# Nanobody mutations against 5-carboxymethyl-2-hydroxymuconate isomerase

The target is 5-carboxymethyl-2-hydroxymuconate isomerase from Legionellaceae: MPHLILECSQDIHAHIDFKALFRIFHELLAEQLPTQITNCKSRVIVFDQTYAGSQCASYTHLHLTIKIMPGRAAALKQTITQQILRLLDETIKKLAVKHATISVEMIDLADNYVKLNG

The starting nanobody, numbered sequentially along its chain: QVQLQESGGGLVQAGGSLRLSCAASGSISGALQVGWYRQAPGKQRELVAAIYSKGVTNYANSVKGRFTISRDNAANTVYLQMNSLKPEDTAVYYCNVAYLRGASGLADYWGQGTQVTVSS

Predicted complex (target, then binder):
């Protein structure tokens, strides 16, 4: 049951079509994990209170957490996260933001994961 | 695959106006970005104005308040209205349409460019 949680800084969120991105990510995961596309669920969290390193200034950042059922090889997870990272980077480059950071991680859902209705 | 054809460039005196048009051979309604870039001699190509898929616009600081980007999705056409032109605006102007096409990533299309020359 892939969960995709995209944290996005407020300064860029209005420029990004998240539904278009999530559709592409769901198609990619359905093919490559694999999984059924109907299992994929995504959401964006917009944040505006930030602190980076020893600075108090706001920063531009995207962080995507992908939670999947256990059992996939580490190399497969690495390949998928790198592909998604590149897609996010291409999207950000079109926004003409000089210095944005992007991170992607894929983690296994806990053994006690349960869901209702699907 | 998507072809872009610019028109409306030319020679204009400082303070004048031009309207650039870019006709696309395919739909622009699903584009990640439609935009105008420019390149002056000896300089790198720079973004002038863009419309993103959600309708949000972005302008280079040097053109804010003077230039307006717009689009007509039914006509698959992007426009750049350029007012209060300055000699510094002299450049080749390029239309750009970009799509995010699944796992293959960004599909980026460019026109051949149209010359804008602003005389003092």
């Amino acid at each position: 049951m892939p969960h995709l949680i995209l944290e996005c800084s407020q300064d860029i969120h209005a420029h990004i079509d998240f539904k278009a991105l999530f559709r592409i990510f769901h198609e990619l995961l359905a093919e490559q994990l694999p999984t059924q596309i109907t299992n994929c669920k995504s959401r964006v969290i917009v944040f505006d209170q930030t602190y980076a390193g020893s600075q108090c200034a706001s920063y531009t950042h995207l962080h995507l957490t992908i939670k999947i059922m256990p059992g996939r090889a580490a190399a497969l997870k690495q390949t998928i996260t790198q592909q998604i990272l590149r897609l996010l980077d291409e999207t950000i480059k079109k926004l003409a933001v000089k210095h944005a950071t992007i991170s992607v991680e894929m983690i296994d859902l806990a053994d006690n994961y349960v869901k209702l209705n699907g | 695959q998507v072809q872009l054809q610019e028109s409306g460039g030319g020679l204009v005196q400082a303070g004048g106006s031009l309207r650039l048009s870019c006709a696309a051979s395919g739909s622009i309604s699903g584009a990640l970005q439609v935009g105008w870039y420019r390149q002056a001699p000896g300089k790198q190509r720079e973004l002038v104005a863009a419309i993103y898929s959600k309708g949000v616009t972005n302008y280079a600081n040097s053109v804010k308040g003077r230039f307006t980007i717009s689009r007509d999705n039914a006509a698959n056409t992007v426009y750049l209205q350029m007012n209060s032109l300055k000699p510094e605006d002299t450049a080749v102007y390029y239309c750009n349409v970009a799509y995010l096409r699944g796992a293959s990533g960004l599909a980026d299309y460019w026109g051949q460019g149209t010359q804008v020359t602003v005389s003092s």

All structures and mutation effects here are inferred from computer predictions rather than measured.

## Methionine in place of Tyr52, glutamine in place of Asp108

Compared with the starting nanobody, our first parent sequence, this double mutant is predicted to bind far more loosely. In the parent, CDR2's Tyr52 lies against the target's His15, Lys94 and Leu95 and hydrogen-bonds to the Lys94 backbone, while CDR3's Asp108 forms a salt bridge with Lys94. The mutant has no reliable pose. Losing either polar interaction could be responsible, and both mutations are dropped.

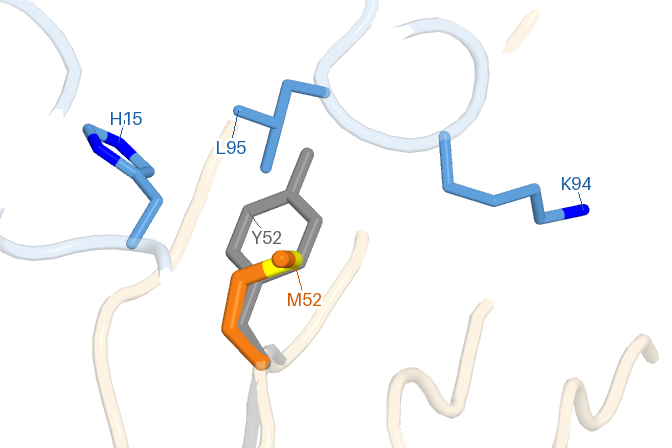
Methionine in place of Tyr52, overlaid on the parent's pose near target His15, Lys94 and Leu95, with the old side chain gray, the new orange and the target blue. Each close-up shows one of several predicted models, with close polar atoms joined by dashes; a bond that most other predictions lack is treated as absent in the text.

## Phenylalanine in place of Gln33

Here the predicted advantage goes to the mutant. Both side chains at this CDR1 position rest against the target's Lys94, but a flat ring plausibly covers the lysine's hydrocarbon stem better. Elsewhere, the binder's Ser53 gains a hydrogen bond to target Asp17 and its Ala103 reaches Leu28, while its Leu32 eases off Thr91. Phe33 joins the parent sequence.

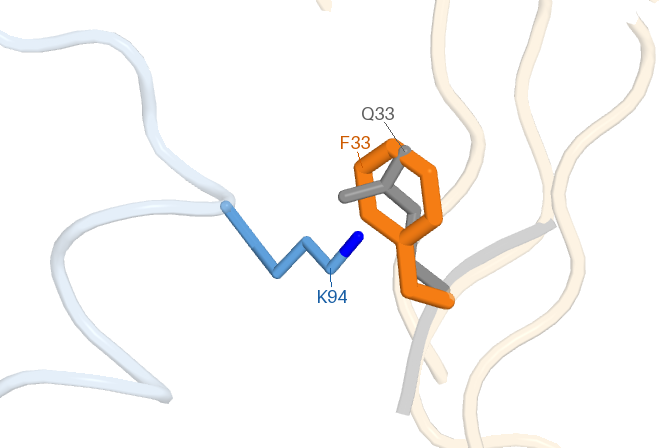
Phenylalanine in place of Gln33, beside target Lys94.

## Leucine in place of Val34

In the modelled complex, this mutant binds about as favorably as the parent sequence. Neither residue at this CDR1 position makes lasting contact with the target, which probably explains the indifference. Val34 stays.

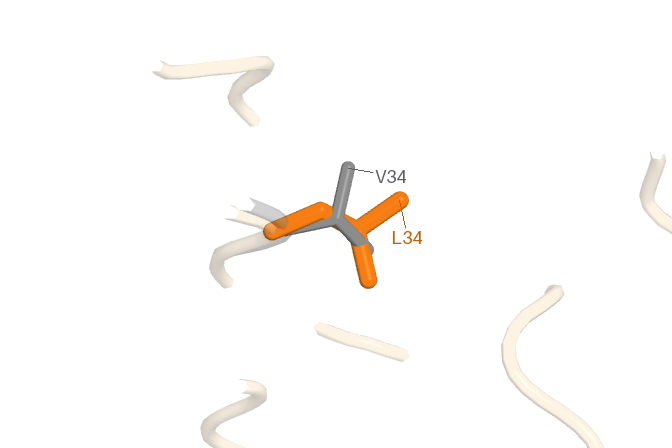
Leucine in place of Val34, with no target residue close enough to show.

## Serine in place of Gly102, arginine in place of Ser104

Together, these CDR3 mutations are predicted to stabilize the complex. Ser102, like the glycine, only grazes the target's Ile24 and Leu87. Position 104 loses its backbone hydrogen bond to target Arg86, and the arginine just brushes Gln83. The binder's Leu100, however, now reaches target Leu87, so the loop may sit better on the hydrophobic surface. Neither mutation can be credited alone, and both are carried forward.

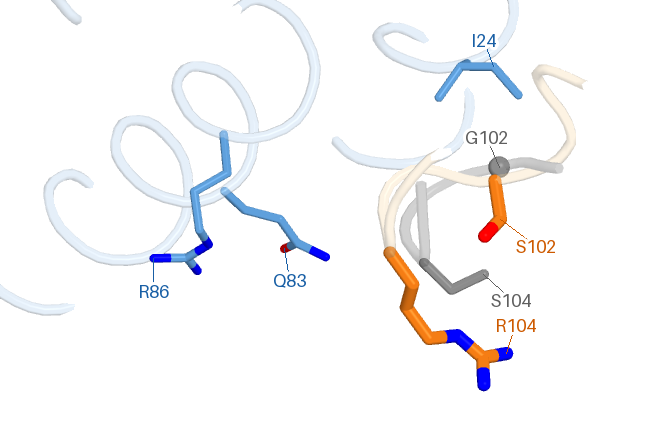
Serine in place of Gly102 and arginine in place of Ser104, near target Ile24, Gln83 and Arg86.

## Lysine in place of Tyr52

Against the parent sequence, this mutation produces roughly equivalent predicted binding. The lysine gives up the tyrosine's contacts with target Lys94, but hydrogen-bonds to His15 and the Leu95 backbone and still lies against Leu95. The binder's Leu32 and Lys54 gain packing, while its Leu47 leaves target Ala96 and its Asn58 loses a hydrogen bond to the Leu95 backbone. The exchanges seem to cancel, and Tyr52 stays.

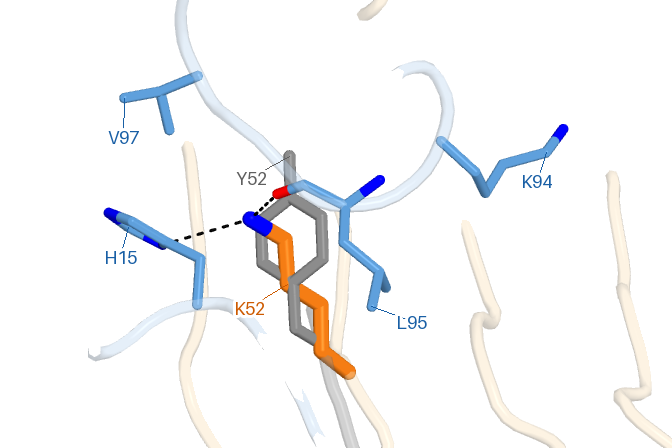
Lysine in place of Tyr52, near target His15, Lys94, Leu95 and Val97.

## Isoleucine in place of Leu100, tyrosine in place of Gly105

The computed comparison favors the parent sequence by a wide margin. In CDR3, Leu100 spans the target's Ala20, Leu21, Ile24 and Leu87, whereas isoleucine keeps only Leu21 and Ile24. Tyr105, for all its bulk, merely skims Leu87 and Glu90, as the glycine does. The binder's Asn58 and Ala103 also lose hydrogen bonds. Either mutation might unseat the loop, and neither is kept.

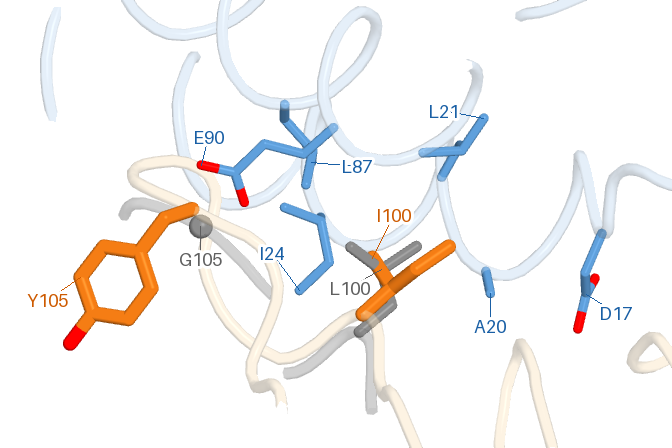
Isoleucine in place of Leu100 and tyrosine in place of Gly105, near target Ala20, Leu21, Ile24, Leu87 and Glu90.

## Isoleucine in place of Ala103

This mutant is modelled to bind more favorably than the parent sequence. The CDR3 alanine touches the target's Leu28 and Gln83, with a backbone hydrogen bond to the latter. Isoleucine loses that bond but extends the packing to Ile24, Phe25, Ile84 and Leu87. It appears to fill a greasy hollow between helices that alanine leaves mostly empty. Ile103 enters the parent sequence.

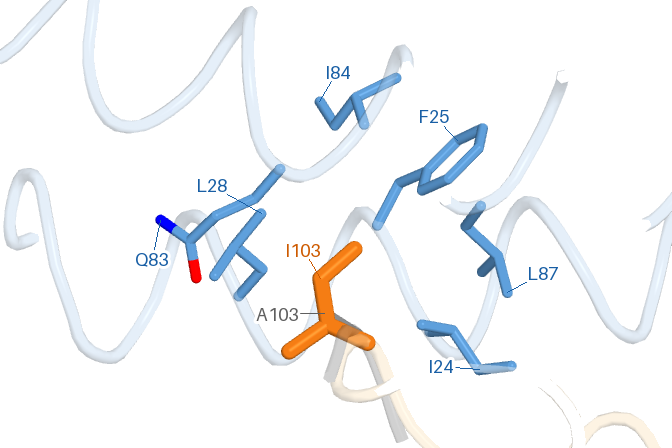
Isoleucine in place of Ala103, among target Ile24, Phe25, Leu28, Gln83, Ile84 and Leu87.

## Tyrosine in place of Ser53

This mutation is predicted to destabilize the complex severely. In the current parent, CDR2's Ser53 makes only glancing contact with the target's Asp17, and with tyrosine there is no dependable pose. There may be no room for a ring beside this target loop. Ser53 stays.

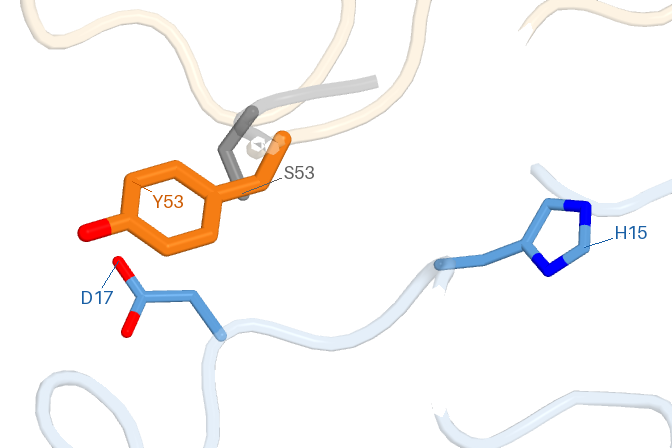
Tyrosine in place of Ser53, overlaid on the parent's pose near target His15 and Asp17.

## Methionine in place of Tyr52

On its own, in the current parent sequence, this mutation gives looser predicted binding. Methionine still touches the target's His15 and Leu95 but loses both the packing and the backbone hydrogen bond at Lys94. The binder's Val56 also leaves target Ala14, and new contacts from its Leu32, Ser53 and Ala98 do not compensate. Since lysine is tolerated here, the position seems to want a hydrogen-bond donor more than a ring. Tyr52 is retained.

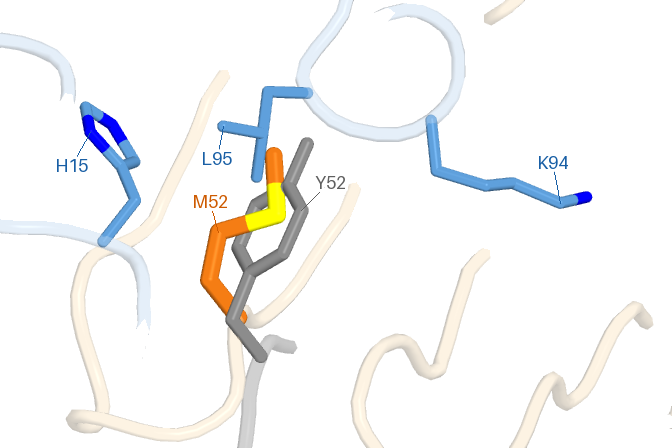
Methionine in place of Tyr52, beside target His15, Lys94 and Leu95.

## Leucine in place of Ile103

The parent sequence has a large predicted advantage over this mutant. Leucine keeps the target's Ile24, Leu28, Gln83 and Leu87 but misses Phe25 and Ile84, as alanine does. Leucine and isoleucine are isomers, so shape is the likely explanation: branching next to the backbone seems to fit this hollow better. Ile103 stays.

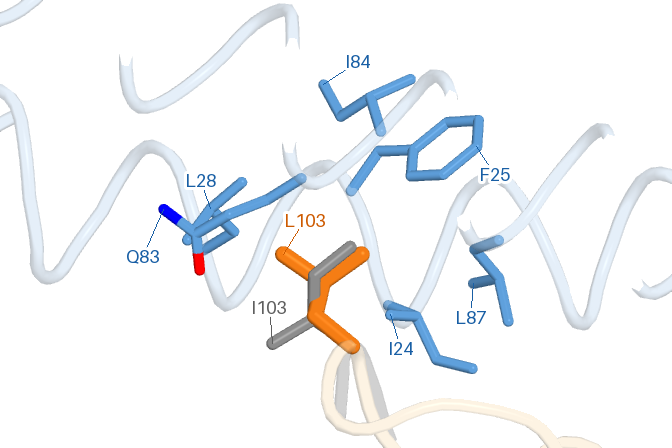
Leucine in place of Ile103, among target Ile24, Phe25, Leu28, Gln83, Ile84 and Leu87.

## Tyrosine in place of Asp108

In the models, this mutant binds much less favorably than the parent sequence. The salt bridge to the target's Lys94 is no longer possible, and no convincing pose emerges. The earlier double mutant also lacks this charge, which is consistent with a need for the carboxylate, though tyrosine's bulk may add to the damage. Asp108 stays.

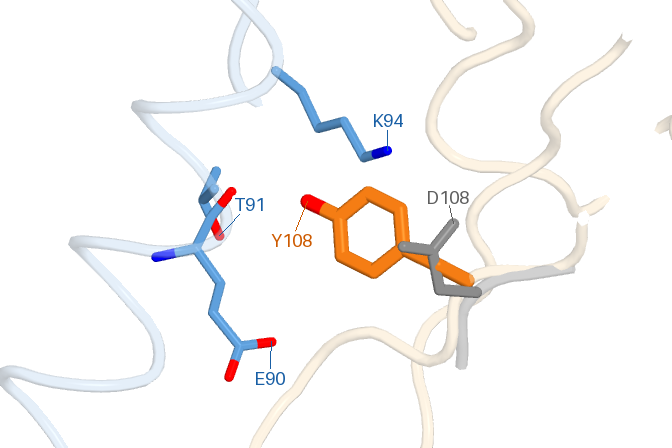
Tyrosine in place of Asp108, overlaid on the parent's pose near target Glu90, Thr91 and Lys94.

## Arginine in place of Leu32

The predicted effect is to destabilize the complex. CDR1's Leu32 lightly touches the target's His15 and Thr91, while arginine reaches Asp17 and forms a salt bridge. The contacts alone do not explain the loss, although an exposed ion pair often fails to repay the cost of shedding water. Leu32 stays.

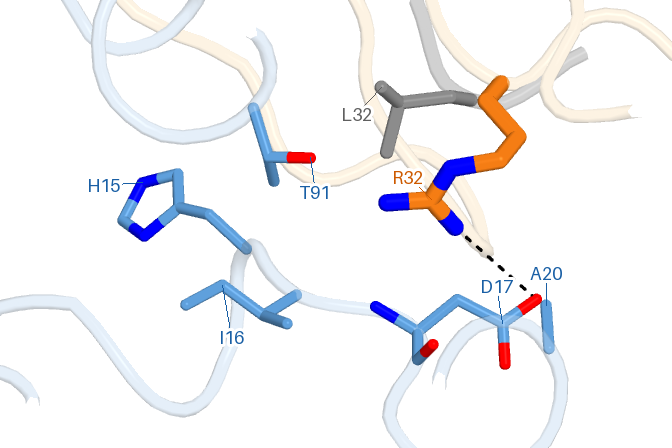
Arginine in place of Leu32, near target His15, Ile16, Asp17, Ala20 and Thr91.

## Arginine in place of Ala98

Relative to the parent sequence, this mutation gives much looser predicted binding. CDR3's Ala98 sits just within reach of the target's Lys94, and the mutant cannot be placed with confidence. A long, positive side chain would probably crowd and repel that lysine. Ala98 stays.

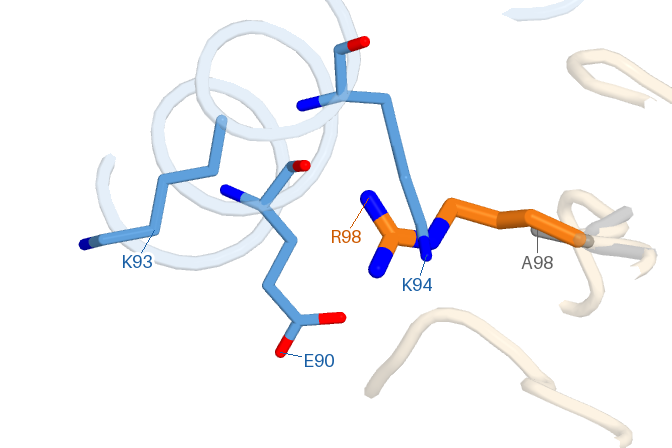
Arginine in place of Ala98, overlaid on the parent's pose near target Glu90, Lys93 and Lys94.

## Aspartate in place of Phe33

The computed advantage lies with the parent sequence. Aspartate trades the ring's packing on the target's Lys94 for a salt bridge with it. The binder's Asp108 already pairs with that charge, so another carboxylate may be worth less than nonpolar cover. Phe33 stays.

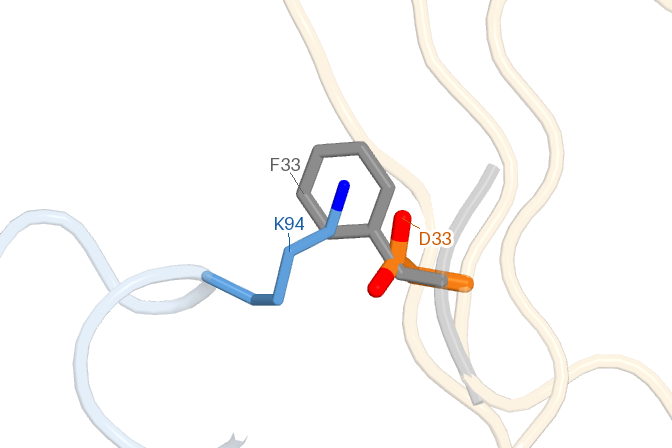
Aspartate in place of Phe33, beside target Lys94.

## Tryptophan in place of Phe33

The modelled mutant binds far less favorably than the parent sequence. Tryptophan touches the target's Leu95 as well as Lys94, and the binder's Leu32 gains packing too. But the binder's Tyr52 comes off Lys94, its hydrogen bond shifting to the Leu95 backbone, and its Val56 loses target Ala14. The larger ring seems to push CDR2 out of position. Phe33 is retained.

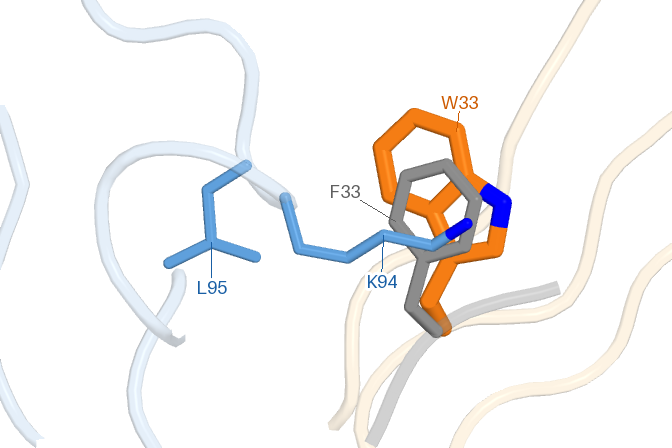
Tryptophan in place of Phe33, beside target Lys94 and Leu95.

## Leucine in place of Tyr99

This mutation is predicted to weaken the complex. Neither side chain at this CDR3 position steadily touches the target, yet the binder's Leu100 loses target Ile24 and its Tyr52 loses its hold on Lys94, despite new contacts from binder Leu32 and Ser53. Tyr99 may therefore help by supporting the loop's shape, and it stays.

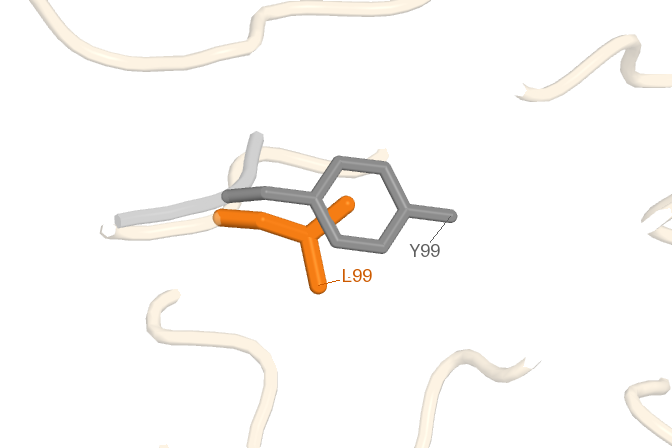
Leucine in place of Tyr99, with no target residue close enough to show.

## The final design and what the target wants

The best design carries Phe33, Ser102, Ile103 and Arg104, has a confidently modelled interface, and is predicted to bind far better than the starting nanobody.

Its sequence is: QVQLQESGGGLVQAGGSLRLSCAASGSISGALFVGWYRQAPGKQRELVAAIYSKGVTNYANSVKGRFTISRDNAANTVYLQMNSLKPEDTAVYYCNVAYLRSIRGLADYWGQGTQVTVSS

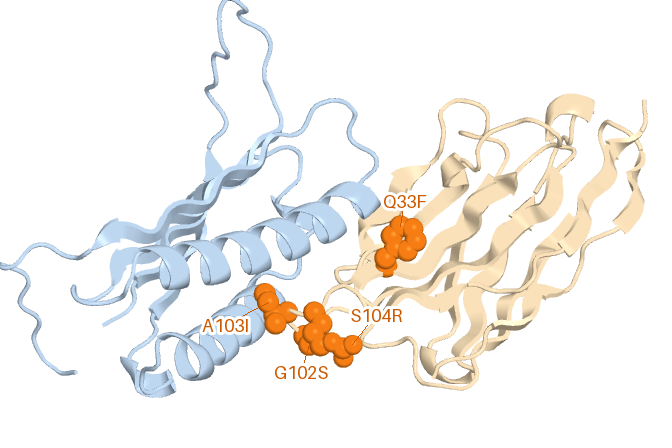
The final complex, with the target pale blue, the binder pale orange and the side chains changed from the start as orange spheres.

The predictions favor a binder that surrounds the target's Lys94. Binder Asp108 supplies the opposite charge, Asn96 a hydrogen bond, and Phe33 and Leu106 nonpolar cover, with the Leu106 backbone also bonding to target Glu90. Binder position 52 seems to need a long hydrogen-bond donor, tyrosine or lysine. Nearby, binder Lys54 and Asn58 bond to the target backbone at Ile16 and Leu95, and Val56 covers Ala14 and His15.

They also favor a close hydrophobic fit to the target helices around Ile24 and Leu87, provided by binder Leu100 and especially Ile103, whose shape reaches target Phe25 and Ile84.

On these predictions, avoid bulk at binder position 53, a large cation at 98, an oversized ring at 33, leucine at 99 or 103, and loss of the charge at 108. New salt bridges from binder positions 32 and 33 do not pay for the side chains they replace.